# Side-chain preferences of a minibinder against a Lon proteolytic domain-containing protein

The target is a Lon proteolytic domain-containing protein from *Turicibacter sanguinis*, possibly represented here by a single domain.

Target sequence: MPKDGPSAGVAIASALTSALTGRKTRREIGMTGEITLRGRVLEIGSVKEKVIAAHQAGLKEIILPKDNKKNLVKVPNKIKKAFKFHFTDSLEEVLKIVLK

Starting minibinder sequence: SNLTLEGVINFINDAADIAEEYIKDKKKQRKVRRSLANLKNKEAKKAKDIDALLAVLMKALEILDEAGLMDYDEDDQ

The predicted pose of the binder on its target:
Amino acid sequence: MPKDGPSAGVAIASALTSALTGRKTRREIGMTGEITLRGRVLEIGSVKEKVIAAHQAGLKEIILPKDNKKNLVKVPNKIKKAFKFHFTDSLEEVLKIVLK
Amino acid sequence: SNLTLEGVINFINDAADIAEEYIKDKKKQRKVRRSLANLKNKEAKKAKDIDALLAVLMKALEILDEAGLMDYDEDDQ
Repeated sequence: MPKDGPSAGVAIASALTSALTGRKTRREIGMTGEITLRGRVLEIGSVKEKVIAAHQAGLKEIILPKDNKKNLVKVPNKIKKAFKFHFTDSLEEVLKIVLK
Repeated sequence: SNLTLEGVINFINDAADIAEEYIKDKKKQRKVRRSLANLKNKEAKKAKDIDALLAVLMKALEILDEAGLMDYDEDDQ
């Protein structure tokens, strides 16, 4: 069952890595996902609402857990065409996208 | 190490933004954001060396952990 709790793990880990390495983040990319202690990115809830909110915030790129690709079917096509989607299942993949 | 005062300040600001986005209880959200602001203004700006910067970073992480924002799943199959 997808979790509908906090999806901050990826965001925190990315901000921490940025601070420790001095590498800046690409602020134009939205990030979602919960992570495990082994660095796996887990499926989240409320994908449609999160994508719509990111669109309303003016974002053009969003990182989603790979297992949430199926949840995009309910997002209006006009909104889906406005985004570059990145589907990830590990923190390493997220960091390669968001750290300059 | 590349950890700088600017990096620690940026992390604390990011942590406050994360708290604002992910904490639904407004009372809890305000308490977390205030703790982060106090850490920034009372400790981070006084940090003089890398050990002090690391200590501030760890305190910021503790604030996020106590708020429940760092609960990691062990949902391995």

All structures and binding outcomes described here are computed predictions rather than measurements.

## The terminal loops and helix 1

The first variant, D73G/D76E, has higher predicted affinity than the starting design and becomes the baseline. In the binder's C-terminal loop, D73 packs against target K3 and L42 and forms a salt bridge with K3. Glycine gives up these contacts, but its backbone hydrogen-bonds to E34 and to the backbone of I35 in a target strand. Binder position 76 only shifts from grazing target R38 to grazing R40. Glycine's flexibility may let the loop settle against the strand, although this variant cannot separate the two substitutions.

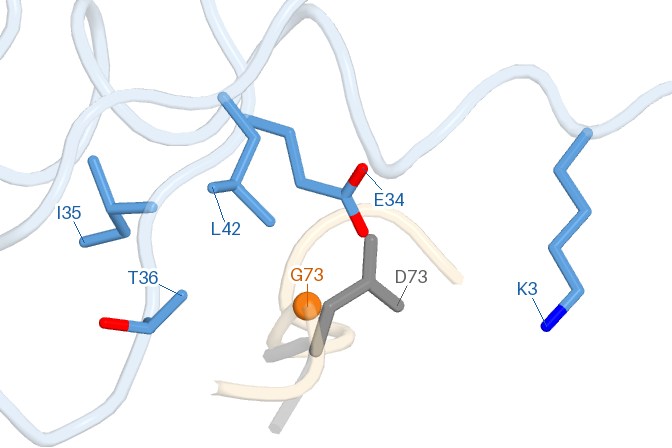
D73G near target K3, E34, I35, T36 and L42, with the old side chain in gray, the new one in orange and target residues in blue. These views use one predicted model apiece and draw its polar contacts as dashes; a bond that most other predictions lack is treated as absent in the text.

With Y22M, predicted binding is weaker, and the baseline stands. Y22, in binder helix 1, packs against target S7 and A8 and hydrogen-bonds to the backbone of S7 and M31. Methionine retains only the packing on A8. A slender, flexible chain probably covers this patch of small residues less well than a flat ring.

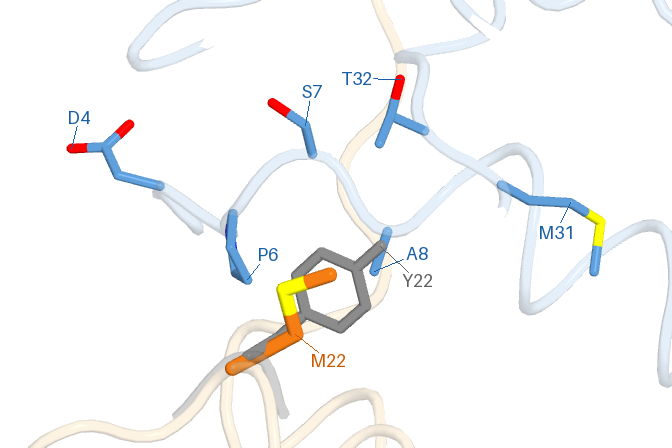
Y22M beside target S7, A8, M31 and T32.

L3A/D75K lowers predicted affinity sharply and is not kept. In the baseline, L3 of the binder's N-terminal loop rests on target A19, while D75 of the C-terminal loop hydrogen-bonds to target T36, packs against T36 and R38, and forms a salt bridge with R40. The variant cannot be placed reliably on the target. A smaller hydrophobic group and a positive charge next to arginines are both plausible causes.

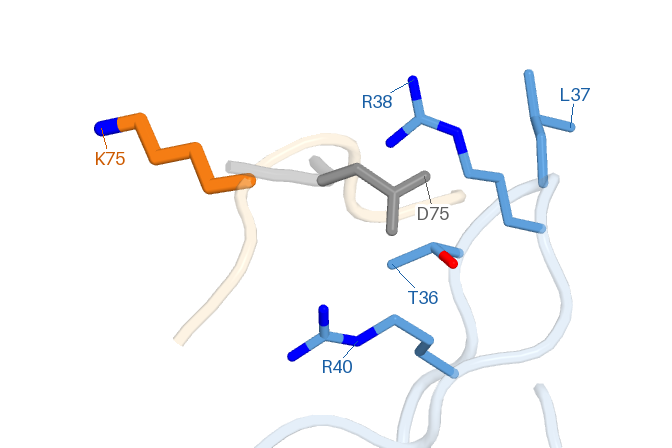
D75K beside target T36, L37, R38 and R40.

For N2A/E6Y, predicted binding is much weaker, so both substitutions are dropped. Binder N2 hydrogen-bonds to the backbone of target T21, whereas alanine can only pack against it. In helix 1, binder E6 forms a salt bridge with target K24, which tyrosine merely brushes. Elsewhere, binder I23 gains packing on target D4, and binder D75 loses its salt bridge with R40. The lost polar interactions may explain the decline, but neither substitution is tested alone.

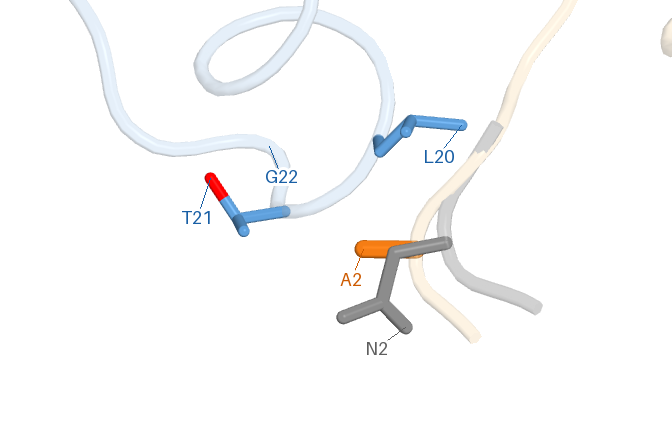
N2A beside target L20, T21 and G22.

## Helix 3 and the aromatic residues of helix 1

L57N leaves predicted affinity essentially unchanged and is not adopted. The leucine, in binder helix 3, packs against target L16, while asparagine makes only marginal contact. Tolerance of a polar replacement suggests that this hydrophobic contact contributes little.

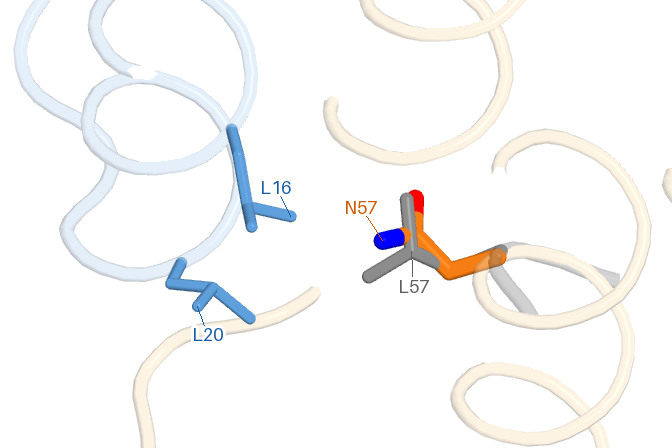
L57N near target L16 and L20.

Predicted affinity increases with Y22F, which joins D73G/D76E in the baseline. Removing the tyrosine hydroxyl leaves a ring that still packs against target S7 and A8 and now also meets T32. The hydrogen bonds to the backbone of S7 and M31 disappear, as does the salt bridge between binder D75 and target R40. Methionine also lacks those hydrogen bonds, so the comparison points to aromatic packing as the useful feature. The hydroxyl may cost more to bury than its bonds repay.

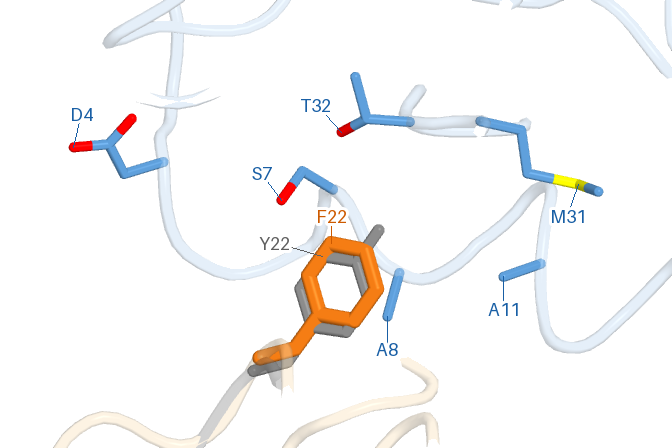
Y22F beside target S7, A8, M31 and T32.

F11V causes a large decrease in predicted affinity and is discarded. F11 projects from binder helix 1 onto A15 and L16 of a target helix, and with valine in its place no dependable binding arrangement emerges. Valine is hydrophobic too, but is probably too short to cover this surface, and its branched side chain is less suited to a helix.

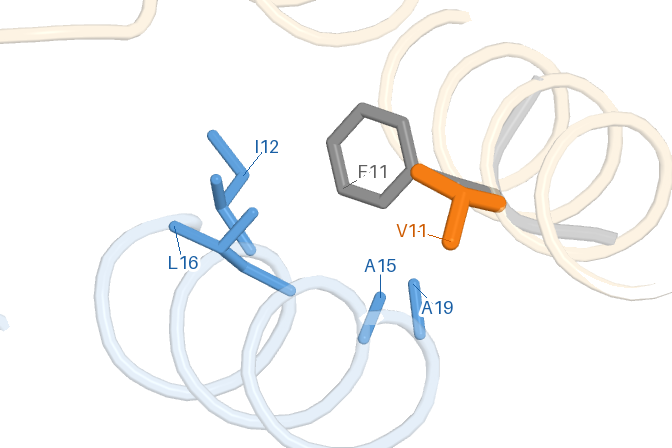
F11V, laid onto the earlier design's pose, near target I12, A15, L16 and A19.

## The three helices and the C-terminal loop

Predicted binding is about the same with E43D, and the baseline is retained. Neither glutamate nor aspartate at this position in binder helix 2 makes steady contact with the target. Shortening the side chain while keeping its charge therefore has little to disturb at the interface.

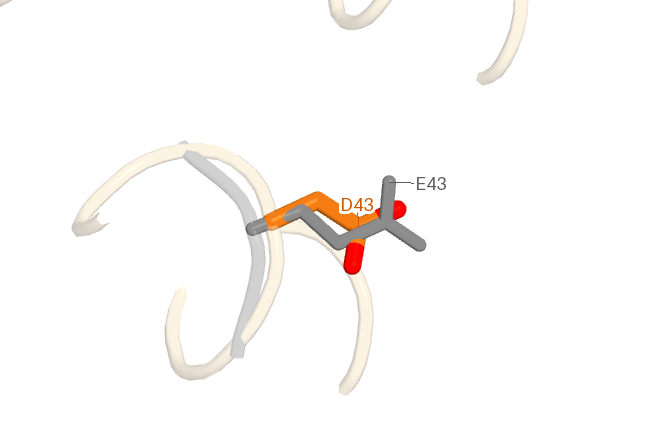
E43D, with no target residue close enough to draw.

L5R/I50E has no appreciable effect on predicted affinity and is not carried forward. Charged residues replace hydrophobic ones in binder helices 1 and 3, at positions that lack stable target contacts before and after. Binder L3 also loses its packing on target A19, which suggests that this contact is dispensable.

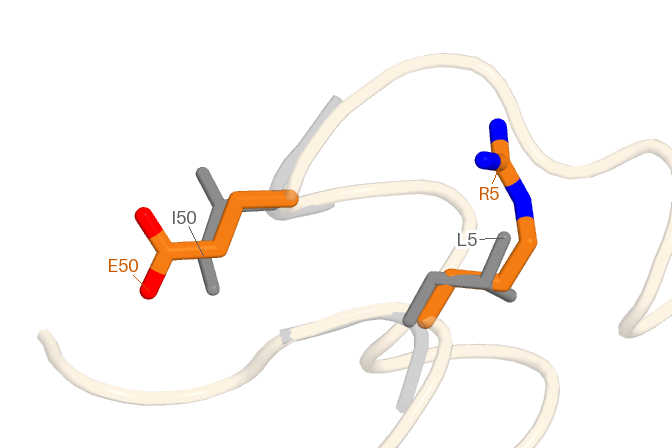
L5R/I50E, with no target residue near enough to show.

F22N/L64K makes predicted binding far weaker and is set aside. In the baseline, binder F22 covers target S7, A8 and T32, and L64 of helix 3 packs against target I12. The variant has no well-defined position on the target. Losing the ring fits the earlier results at position 22, but a charged lysine facing isoleucine could be just as damaging.

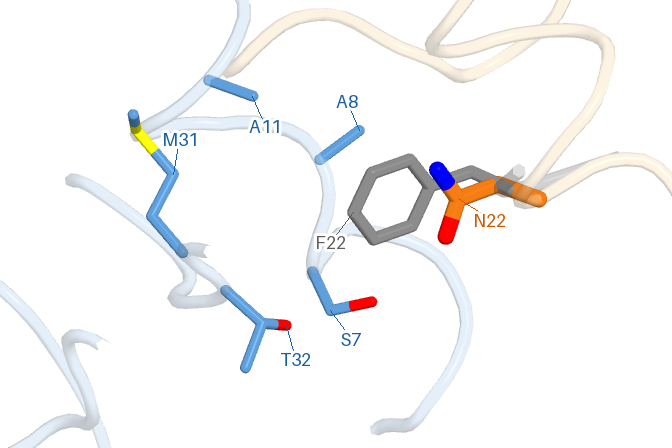
F22N, laid onto the earlier design's pose, near target S7, A8, A11 and T32.

With L61P/G68N, predicted affinity is much lower, and the baseline stays. Binder L61, in helix 3, only grazes target L16, and proline has no steady contact. In the following loop, binder G68 brushes target G5, while asparagine brushes G5 and P6. Binder L57 and M70 gain packing on target L20 and I12, respectively, and binder L3 leaves A19. These modest shifts do not explain so large a decrease. Proline may distort the helix, or the loop may need glycine's flexibility.

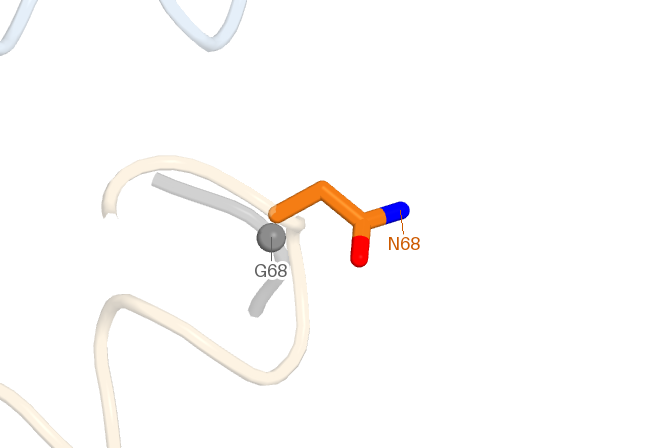
G68N, with no target residue within drawing range.

E43D/E76D yields a predicted affinity similar to the baseline's and is not adopted. Binder position 43 again stays clear of the target. In the C-terminal loop, E76 has no steady contact, whereas D76 forms a salt bridge with target R40, as binder D75 now does too. These pairings bring no evident benefit, perhaps because water competes for charges on a mobile tail.

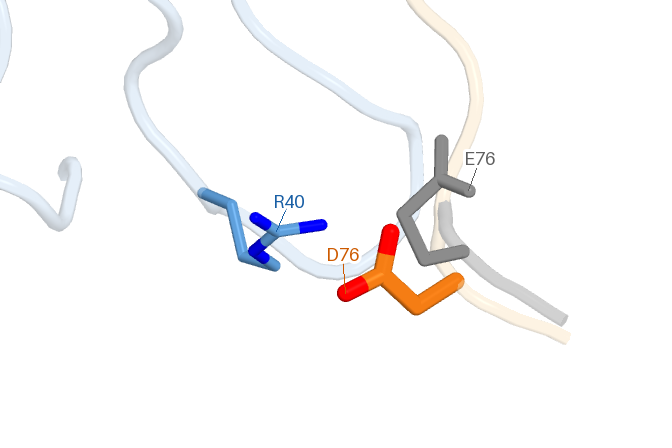
E76D beside target R40.

Predicted affinity holds level with K42R, so lysine is retained. The substitution preserves a positive charge in binder helix 2, and neither side chain engages the target consistently. Like its neighbour at position 43, this site appears to tolerate a conservative exchange.

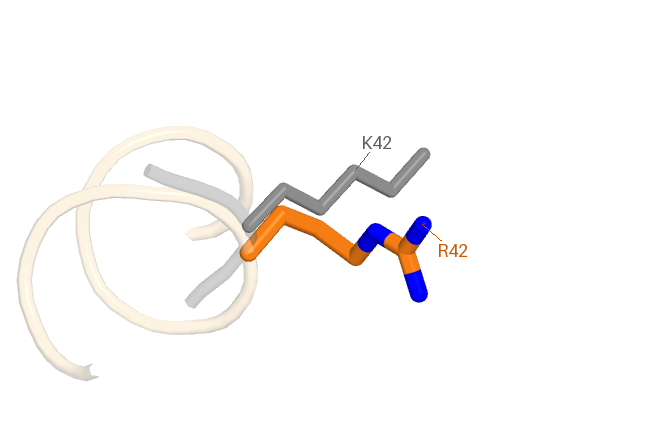
K42R, with no target residue close enough to draw.

## The acidic tail, helix 1 and the N-terminal loop

D75Q decreases predicted affinity and is not kept. Binder D75 packs against target T36 and R38 and hydrogen-bonds to T36 and the backbone of R38. Glutamine trades all of this for a hydrogen bond to target R40. The short, negatively charged aspartate seems better matched to this arginine-flanked site than a longer, neutral amide.

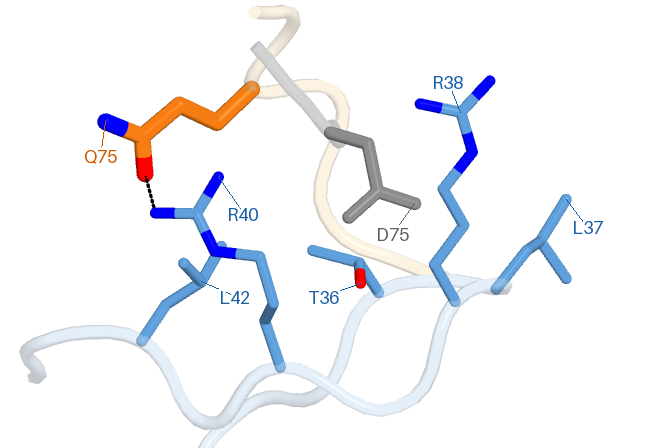
D75Q beside target T36, L37, R38 and R40.

For F11V/D14Q, predicted affinity is far lower, and the baseline remains. In binder helix 1, F11 packs against target A15 and L16, while D14 packs against A15 and forms a salt bridge with target R27. The variant yields no trustworthy model of the complex. Glutamine cannot form that salt bridge, but F11V alone already causes a large decrease, so the importance of D14 is unresolved.

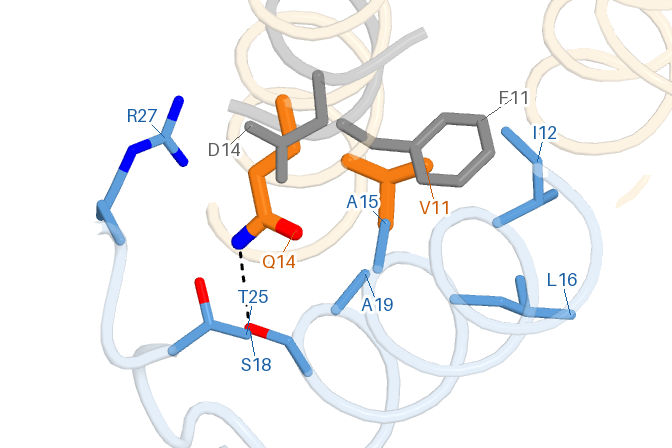
F11V/D14Q near target A15, L16, A19 and R27.

E76D on its own makes little difference to predicted binding, and glutamate stays. This time neither residue contacts the target steadily, so the salt bridge to target R40 seen with E43D/E76D is not a consistent feature. Because this substitution reverses D76E, it suggests that D73G supplies the gain in the first variant.

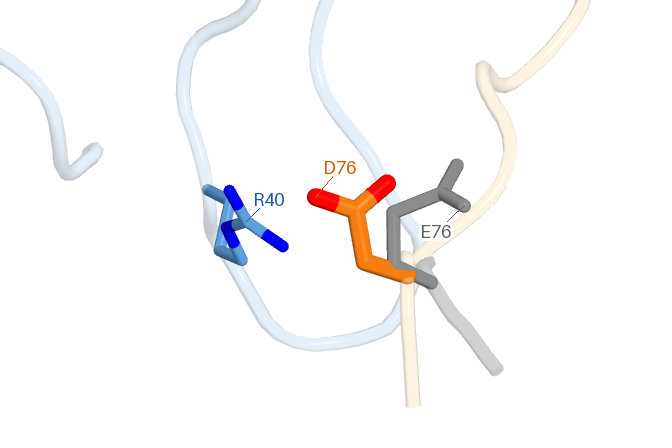
E76D near target R40.

Predicted binding is much weaker with L3F/D75H, which is also left behind. At binder position 3, leucine's packing on target A19 gives way to phenylalanine's on L20, and binder F11 gains contact with A19. Histidine at binder position 75 loses all of the aspartate's interactions with target T36 and R38 and forms no steady replacement. That loss agrees with the D75Q result, although the bulkier residue at position 3 may contribute.

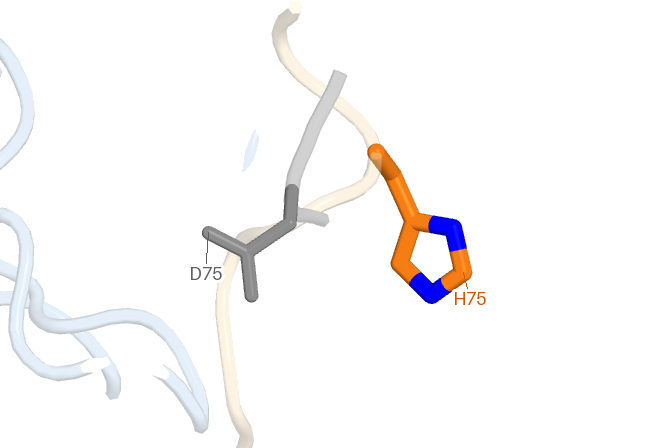
D75H, with the old binder laid onto the new pose and no target residue close enough to draw.

## What the target wants from a binder

The best design carries Y22F/D73G/D76E. Its predicted affinity is much higher than that of the starting design, and its interface is modelled with confidence.

Final sequence: SNLTLEGVINFINDAADIAEEFIKDKKKQRKVRRSLANLKNKEAKKAKDIDALLAVLMKALEILDEAGLMDYGEDEQ

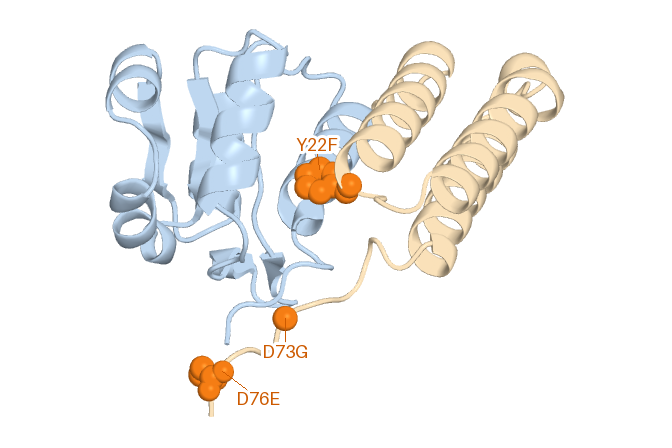
The whole final complex, with the target in pale blue, the binder in pale orange and the side chains that differ from the start as orange spheres.

The predictions favor large hydrophobic side chains on binder helix 1, facing the target's helical surface. The clearest cases are F11 against target A15 and L16, and F22 against target S7, A8 and T32, where phenylalanine is preferred to both tyrosine and methionine. Binder I18 and L64 extend this packing over target I12, though their individual contributions are untested.

Along the target's strand, the predictions favor glycine at binder position 73, with its backbone bonded to target E34 and I35, and aspartate at position 75, against target T36 and R38. Binder Y72 packs alongside, on target I35, T36 and L37, but is never varied. Binder N2, E6 and D14 provide polar partners for target T21, K24 and R27, and are reasonable to retain, although each is changed only alongside another substitution.

Binder positions 5, 42, 43, 50, 57 and 76 tolerate the substitutions tried without gaining from them. The predictions argue against shrinking F11, removing the ring at position 22 or replacing D75 with a neutral or basic residue. On the less direct evidence of paired substitutions, they also discourage a proline within helix 3 or a charge facing target I12.